Side-chain recognition between a minibinder and a PemK family protein

The target was a PemK family protein from Bacillota, or possibly one domain of it: MNDEIHNNIEETENLLNSIDNSDAIQFSEWTKEKANLRYNGKLPKFPIYNNFIYWCNLGINIGSEQNKLRPVLILRTSKNSPICTILPLTTKRLQDGFWFHIDLEEVDSTVLVEQLKVVSKIRITDPYRKKGQLVTISQNDWNKINSQLESLYRLRPLKDE

The starting binder was a helical miniprotein of 63 residues: DDEYILSALAQKLAAVAKEYRGKNITIEEVKEIIEKYLKKNGLKLSDFDIDESDFEFLREILQ

A model of the two together, with the target as the first chain:
Amino acid sequence: MNDEIHNNIEETENLLNSIDNSDAIQFSEWTKEKANLRYNGKLPKFPIYNNFIYWCNLGINIGSEQNKLRPVLILRTSKNSPICTILPLTTKRLQDGFWFHIDLEEVDSTVLVEQLKVVSKIRITDPYRKKGQLVTISQNDWNKINSQLESLYRLRPLKDE
Amino acid sequence: DDEYILSALAQKLAAVAKEYRGKNITIEEVKEIIEKYLKKNGLKLSDFDIDESDFEFLREILQ
Repeated sequence: MNDEIHNNIEETENLLNSIDNSDAIQFSEWTKEKANLRYNGKLPKFPIYNNFIYWCNLGINIGSEQNKLRPVLILRTSKNSPICTILPLTTKRLQDGFWFHIDLEEVDSTVLVEQLKVVSKIRITDPYRKKGQLVTISQNDWNKINSQLESLYRLRPLKDE
Repeated sequence: DDEYILSALAQKLAAVAKEYRGKNITIEEVKEIIEKYLKKNGLKLSDFDIDESDFEFLREILQ
């Protein structure tokens, strides 16, 4: 094993030994999967459609960023694109009062509009299904999400008429 | 834009999926349904970059 690689792994192992064991296990499991996705990952064989919900492996991230395998709303992609823009879903923030969290009608989850992210399609593992059915958002939810994106990211023209 | 039209079509199929549930809709029947929706908008199936995996996904929406 190369000395630089060994040293980096040893330092990482020392840190993981000093934190909560459950957290260290999750991090190390993601480290293995990330390497596998990076070097052996393939695009999904199913199509990825805008406004549908899919399972996405977000991995282990930093701070308050969303983690793990979780449902995401596909905000924007195209057939020939290797990437997609997603909004994560969570069950932990339902009805939390923040104006940029949208409680969906079709699933018992809220959309975290402020955590918009671009991901590789390699992270998308499967379409999301509820009671065996593919899931898309309602027109009402789409209107709310679109309005919040405009407001949150200041997409209005700077010079109003 | 072709991606917006296909996604809108998929959502329209989801809205009417209850009418098709349990009917064992074939890929050919899915193509016919899609062609009817596109024709109403002055479009043809050949206007889109669409393949067998898309038809399989669209069929699943209707099941």

The site consisted mostly of target loops and strands, including the stretch from P47 to Y54, the segment from R76 to K79, and residues between P127 and I137. The binder faced it with helices 1 and 3 and nearby loops. All structures and changes in binding described here were predicted by computer, and none was measured experimentally.

The first design carried E3N+A15R, both in helix 1. Binder E3 had rested against target S78, while A15 had no lasting contact. Predicted binding was improved, and this design became the current lead. N3 hydrogen-bonded to target N50 and the backbone of I48 and T77, and lay against T77 and S78, whereas R15 only grazed Q139. Binder S7 gained contact with target Y49 as L58 loosened from it. A short amide that both donates and accepts hydrogen bonds plausibly suited the exposed backbone, although the substitutions were not tested separately.

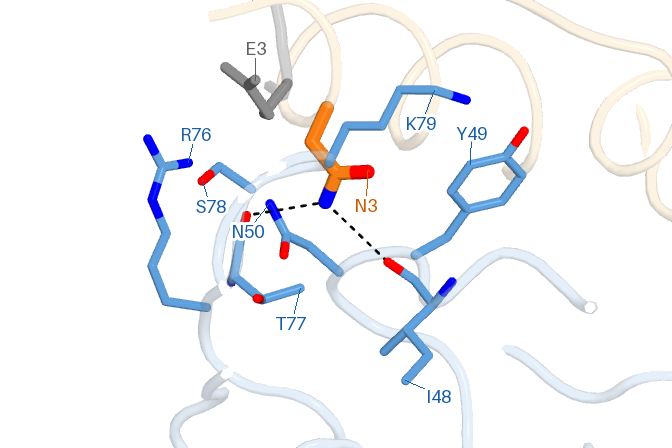
E3N near target I48, N50, T77 and S78, with the old side chain in gray, the new one in orange and target residues in blue. Throughout, dashed lines are the polar contacts of just the one model drawn; the discussion ignores those that don't recur across predictions.

S53E+F57A altered helix 3. Binder S53 had only skimmed target K45 and P47, but F57 had nestled among P47, Y49, F52, Y54, P127 and L134. The pair was predicted to be very harmful, and no reliable binding arrangement emerged. Removing the ring probably left this hydrophobic patch unfilled, though the new glutamate may have contributed.

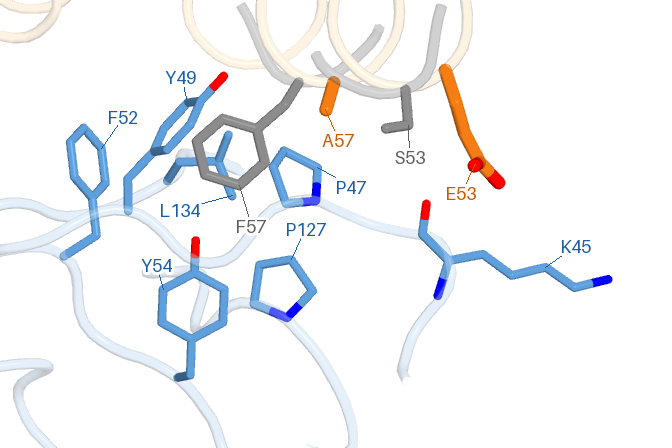
S53E+F57A overlaid on the earlier design's pose, with target K45, P47, Y49, F52, Y54, P127 and L134.

R21A shortened a binder loop residue that had leaned on target Q133 and hydrogen-bonded to it. Predicted binding was greatly reduced, leaving the binder's placement uncertain. Alanine has neither the reach nor the donor groups of arginine, so a tether at the edge of the site was presumably lost.

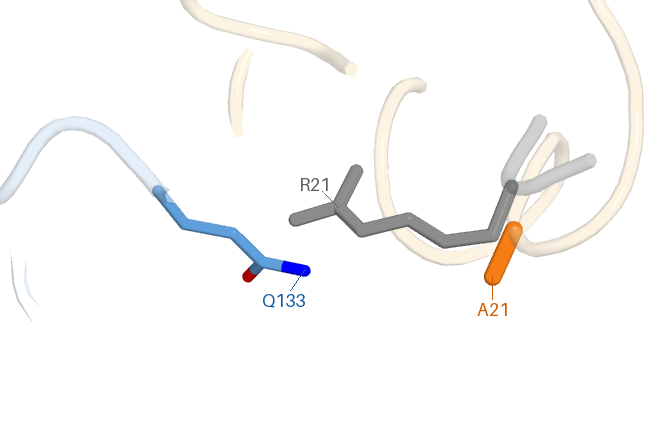
R21A overlaid on the earlier design's pose, beside target Q133.

In Y4V+D49Y, the binder residues replaced were Y4, lightly touching target N50 and R76, and D49, which lay against target K79 and made a backbone hydrogen bond with it. The modelled interaction became much weaker, with no dependable pose. Tyrosine removed a negative charge near the lysine, and valine is less favorable in a helix, so either could have been responsible.

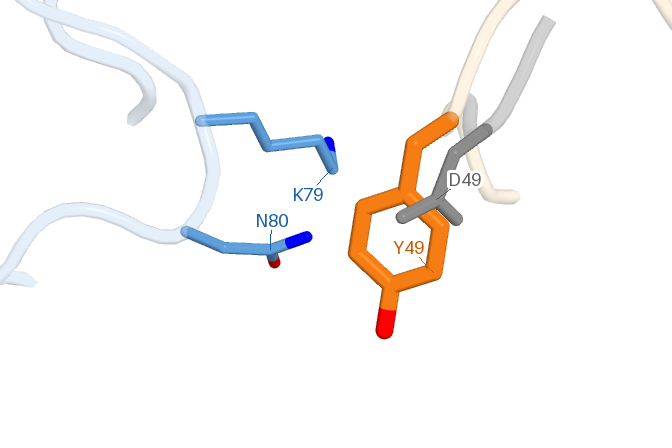
D49Y overlaid on the earlier design's pose, near target K79 and N80.

L58F enlarged a helix 3 residue that now only brushed target Y49. The substitution was expected to enhance affinity and was carried into the current lead. F58 packed against Y49, although the salt bridge from binder D51 to target K79 disappeared. The larger aromatic side chain probably closed a gap beside the tyrosine ring.

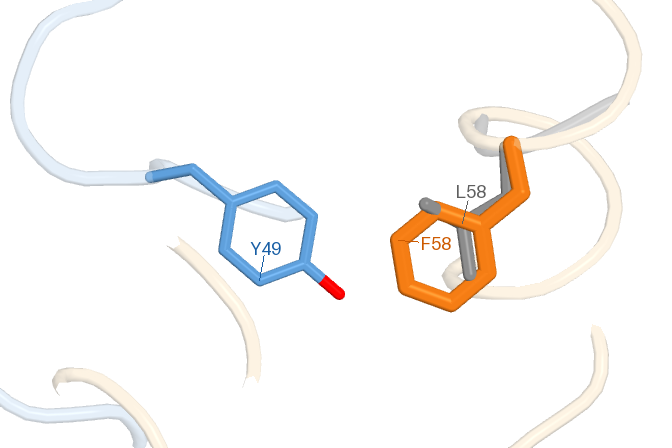
L58F beside target Y49.

N41R+F48I changed binder positions in helix 2 and the following loop, neither in steady contact with the target. The pair was predicted to be helpful, and both joined the current lead. The new residues also stayed clear of the target, but binder D51 regained its salt bridge with K79. An indirect effect on the loop was possible; direct contacts did not explain the gain.

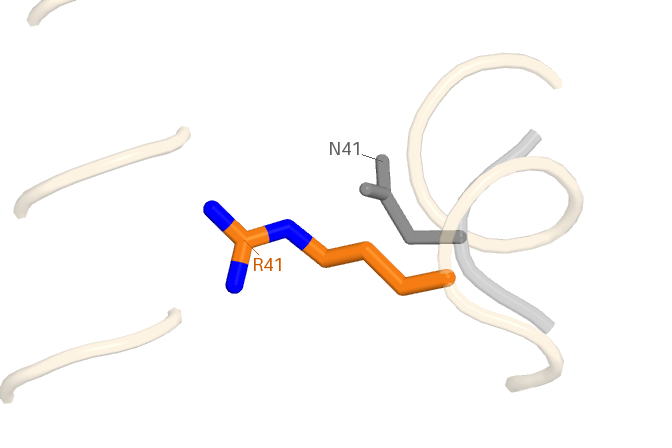
N41R, with no target residue close enough to be drawn.

S7Y+A10I added bulk to helix 1. Binder S7 had sat against target Y49 and N50, hydrogen-bonding to the N50 backbone, and A10 had fitted against Y49 and F52. Predicted binding fell sharply, and the complex could not be modelled with confidence. The helix probably lay too close to the target to accommodate one or both larger side chains.

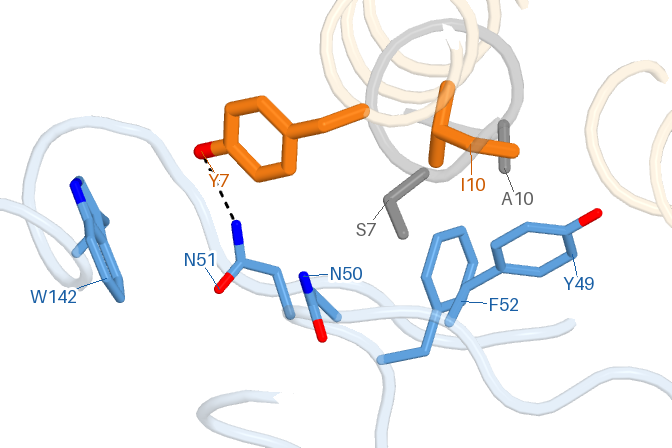
S7Y+A10I near target Y49, N50, N51 and F52.

R21S placed a small polar residue where the binder's arginine had hydrogen-bonded to target Q133. It was expected to reduce affinity severely, and no convincing pose was found. Together with the alanine result, this suggested that the position needed arginine's length or charge, for which a short hydroxyl side chain was no replacement.

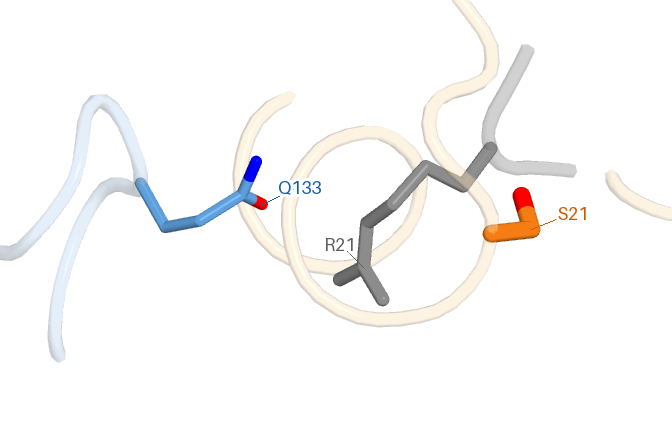
R21S overlaid on the earlier design's pose, beside target Q133.

N3H+Q63Y changed both ends of the binder. N3 had hydrogen-bonded to target N50 and the backbone of I48 and T77, while Q63 had made a backbone hydrogen bond with Q133. The modelled interaction got weaker. Y63 preserved that bond, and H3 kept the bonds to I48 and T77 and touched Y49 and K79, but lost the bond to N50. Binder D1 also left S78, and S7 left Y49. The ring may have fitted less neatly than the amide, though a cost from Y63 could not be excluded.

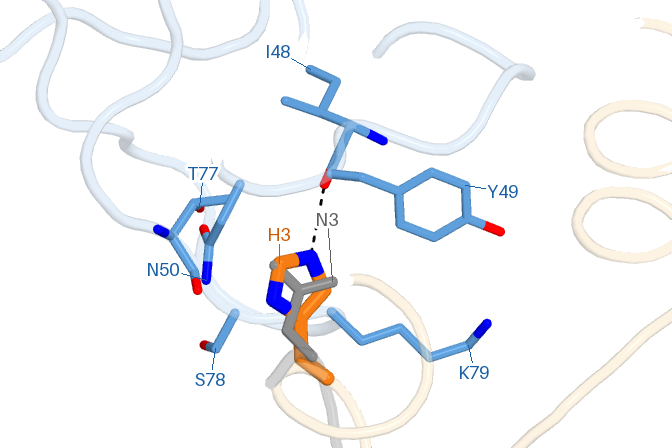
N3H among target I48, Y49, N50, T77, S78 and K79.

The next design was D1E+Q11L. Binder D1 had formed a salt bridge with target R76 and touched S78, while Q11 had hydrogen-bonded to N51 and T136 and lain against F52. The combination was predicted to be harmful. E1 held no steady contact, and L11 touched only T136. Binder N3 lost its bonds to N50 and T77, although Y4 and L6 picked up contacts with S78 and K79. Leucine's inability to hydrogen-bond and the lost salt bridge were both plausible causes.

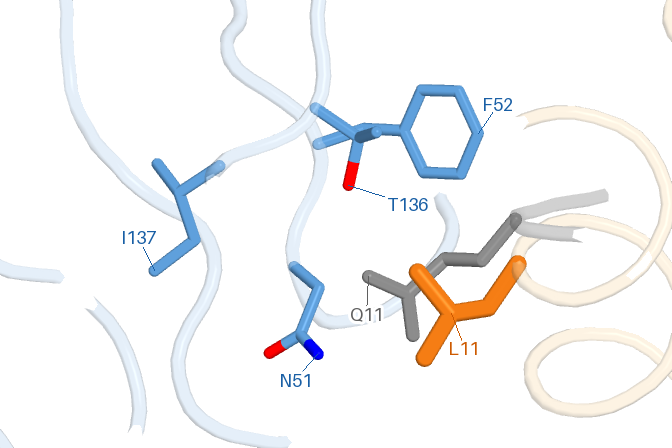
Q11L near target N51, F52, T136 and I137.

E60I replaced a helix 3 glutamate that had paired with target R129 and rested on L134. Predicted binding was reduced. I60 still touched L134, but the salt bridge was gone, and binder F57 lost contact with target F52. Hydrophobic contact apparently could not compensate for the charge pair at this border of the patch.

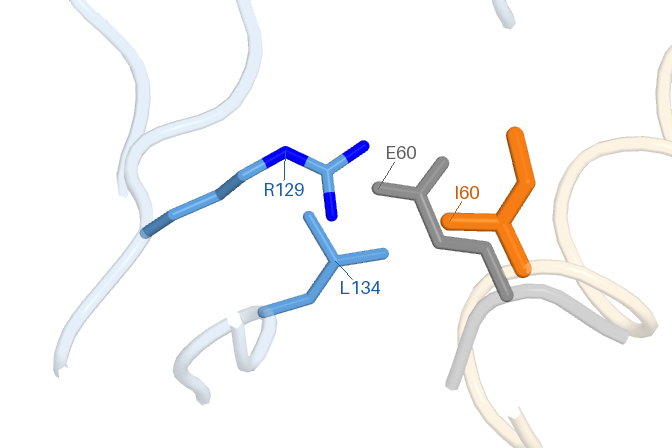
E60I beside target R129 and L134.

A14S+R15M involved helix 1 residues that had made only glancing contact with target T136 and Q139, respectively. Predicted binding was essentially unchanged, and the current lead was retained. S14 lightly touched F52 and T136, and M15 had no persistent partner. R15 therefore seemed dispensable, which pointed toward N3 as the likelier source of the first design's gain.

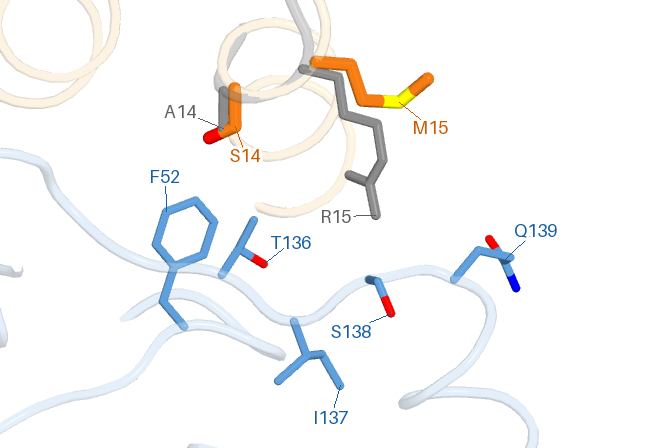
A14S+R15M near target F52, T136 and Q139.

A10K+D54S changed both contacting helices. Binder A10 had fitted against target Y49 and F52, while D54 had hydrogen-bonded to Y49 and formed a salt bridge with K79. The pair was expected to reduce affinity greatly, and the model gave no trustworthy arrangement. Lysine may have crowded a charge against the aromatic rings, while serine could not supply the salt bridge; their effects could not be separated.

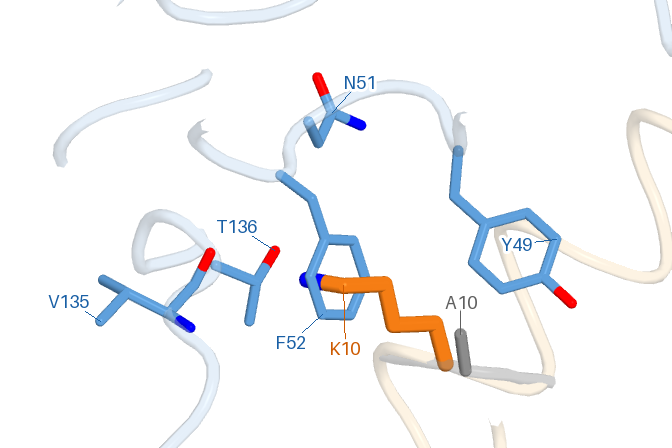
A10K overlaid on the earlier design's pose, near target Y49, N51 and F52.

A14Q+D54W enlarged binder A14, which had just reached target T136, and replaced D54, the partner of Y49 and K79. The modelled interaction became far weaker. Yet Q14 touched F52 and T136 and hydrogen-bonded to the L134 backbone, W54 lay against P47, Y49 and K79, and binder I61 reached Y49. The aspartate's polar bonds were lost, however, while binder Q11 parted from N51 and L6 from Y49. As with serine at position 54, the missing carboxylate was a likely cost, though Q14 may also have displaced helix 1.

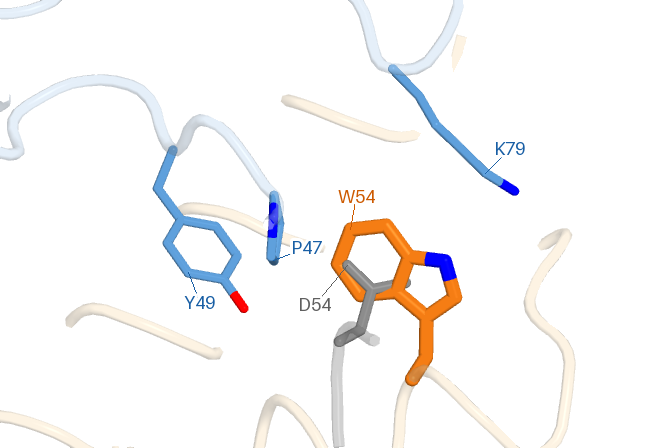
D54W near target P47, Y49 and K79.

S53A removed a binder hydroxyl at the fringe of target K45 and P47. It was predicted to be harmless but offered no clear gain, and was not adopted. A53 made the same faint contacts. The hydroxyl thus appeared unnecessary, although this did not establish that the earlier glutamate had been tolerated.

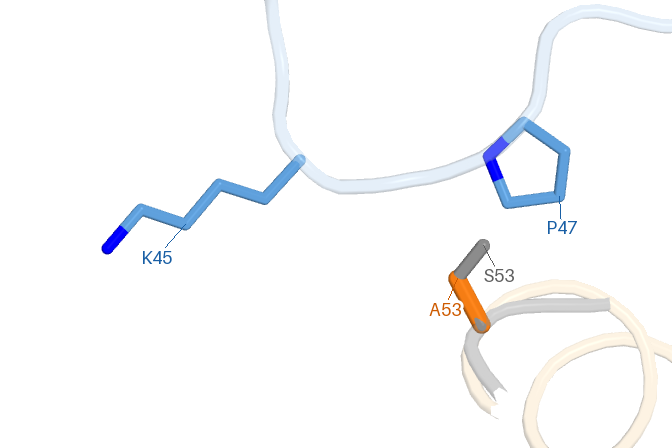
S53A near target K45 and P47.

F57Q put a polar side chain in place of the binder ring lodged among target P47, Y49, F52, Y54, P127 and L134. Predicted binding was reduced. Q57 still reached P47, Y49 and L134 but no longer met F52, Y54 or P127. Glutamine apparently filled only part of the patch, consistent with the larger loss in the design containing alanine here.

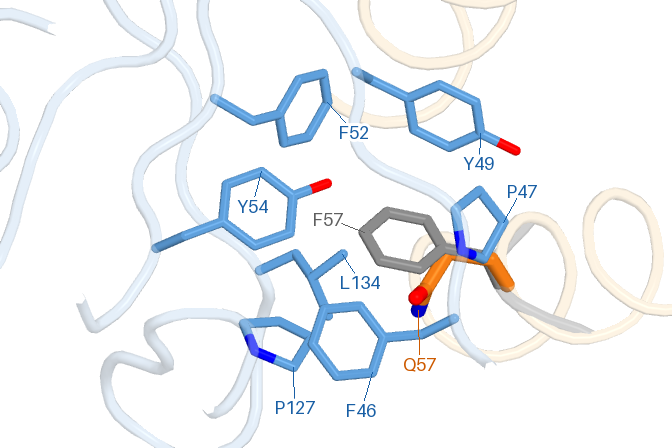
F57Q among target P47, Y49, F52, Y54, P127 and L134.

The best design overall carried E3N+A15R+N41R+F48I+L58F, and its predicted binding was greatly improved over the start, with a confidently modelled interface. Its sequence was: DDNYILSALAQKLARVAKEYRGKNITIEEVKEIIEKYLKKRGLKLSDIDIDESDFEFFREILQ

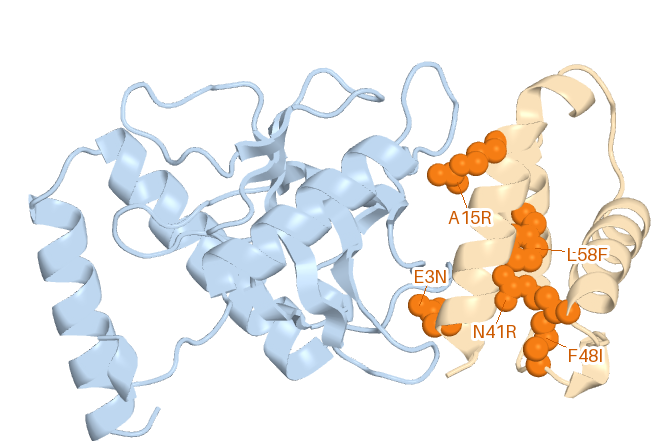
The final complex, with the target in pale blue, the binder in pale orange and the side chains that differ from the start as orange spheres.

The predictions favored a binder that covered the target's hydrophobic patch with aromatic side chains: F57 across Y49, F52 and their neighbors, and F58 against Y49, with I61 alongside on F52 and L134. Around this core they favored the long, hydrogen-bonding R21 at target Q133 and the acidic E60 at R129. Evidence from paired substitutions also supported amides at binder positions 3 and 11, small residues at 7 and 10, and aspartates at 1, 49 and 54 facing target R76 and K79. Binder positions 14, 15 and 53 tolerated the modest changes S14, M15 and A53. The predictions argued against shortening R21, removing the ring at 57, crowding helix 1, or trading salt bridges and hydrogen bonds for nonpolar bulk.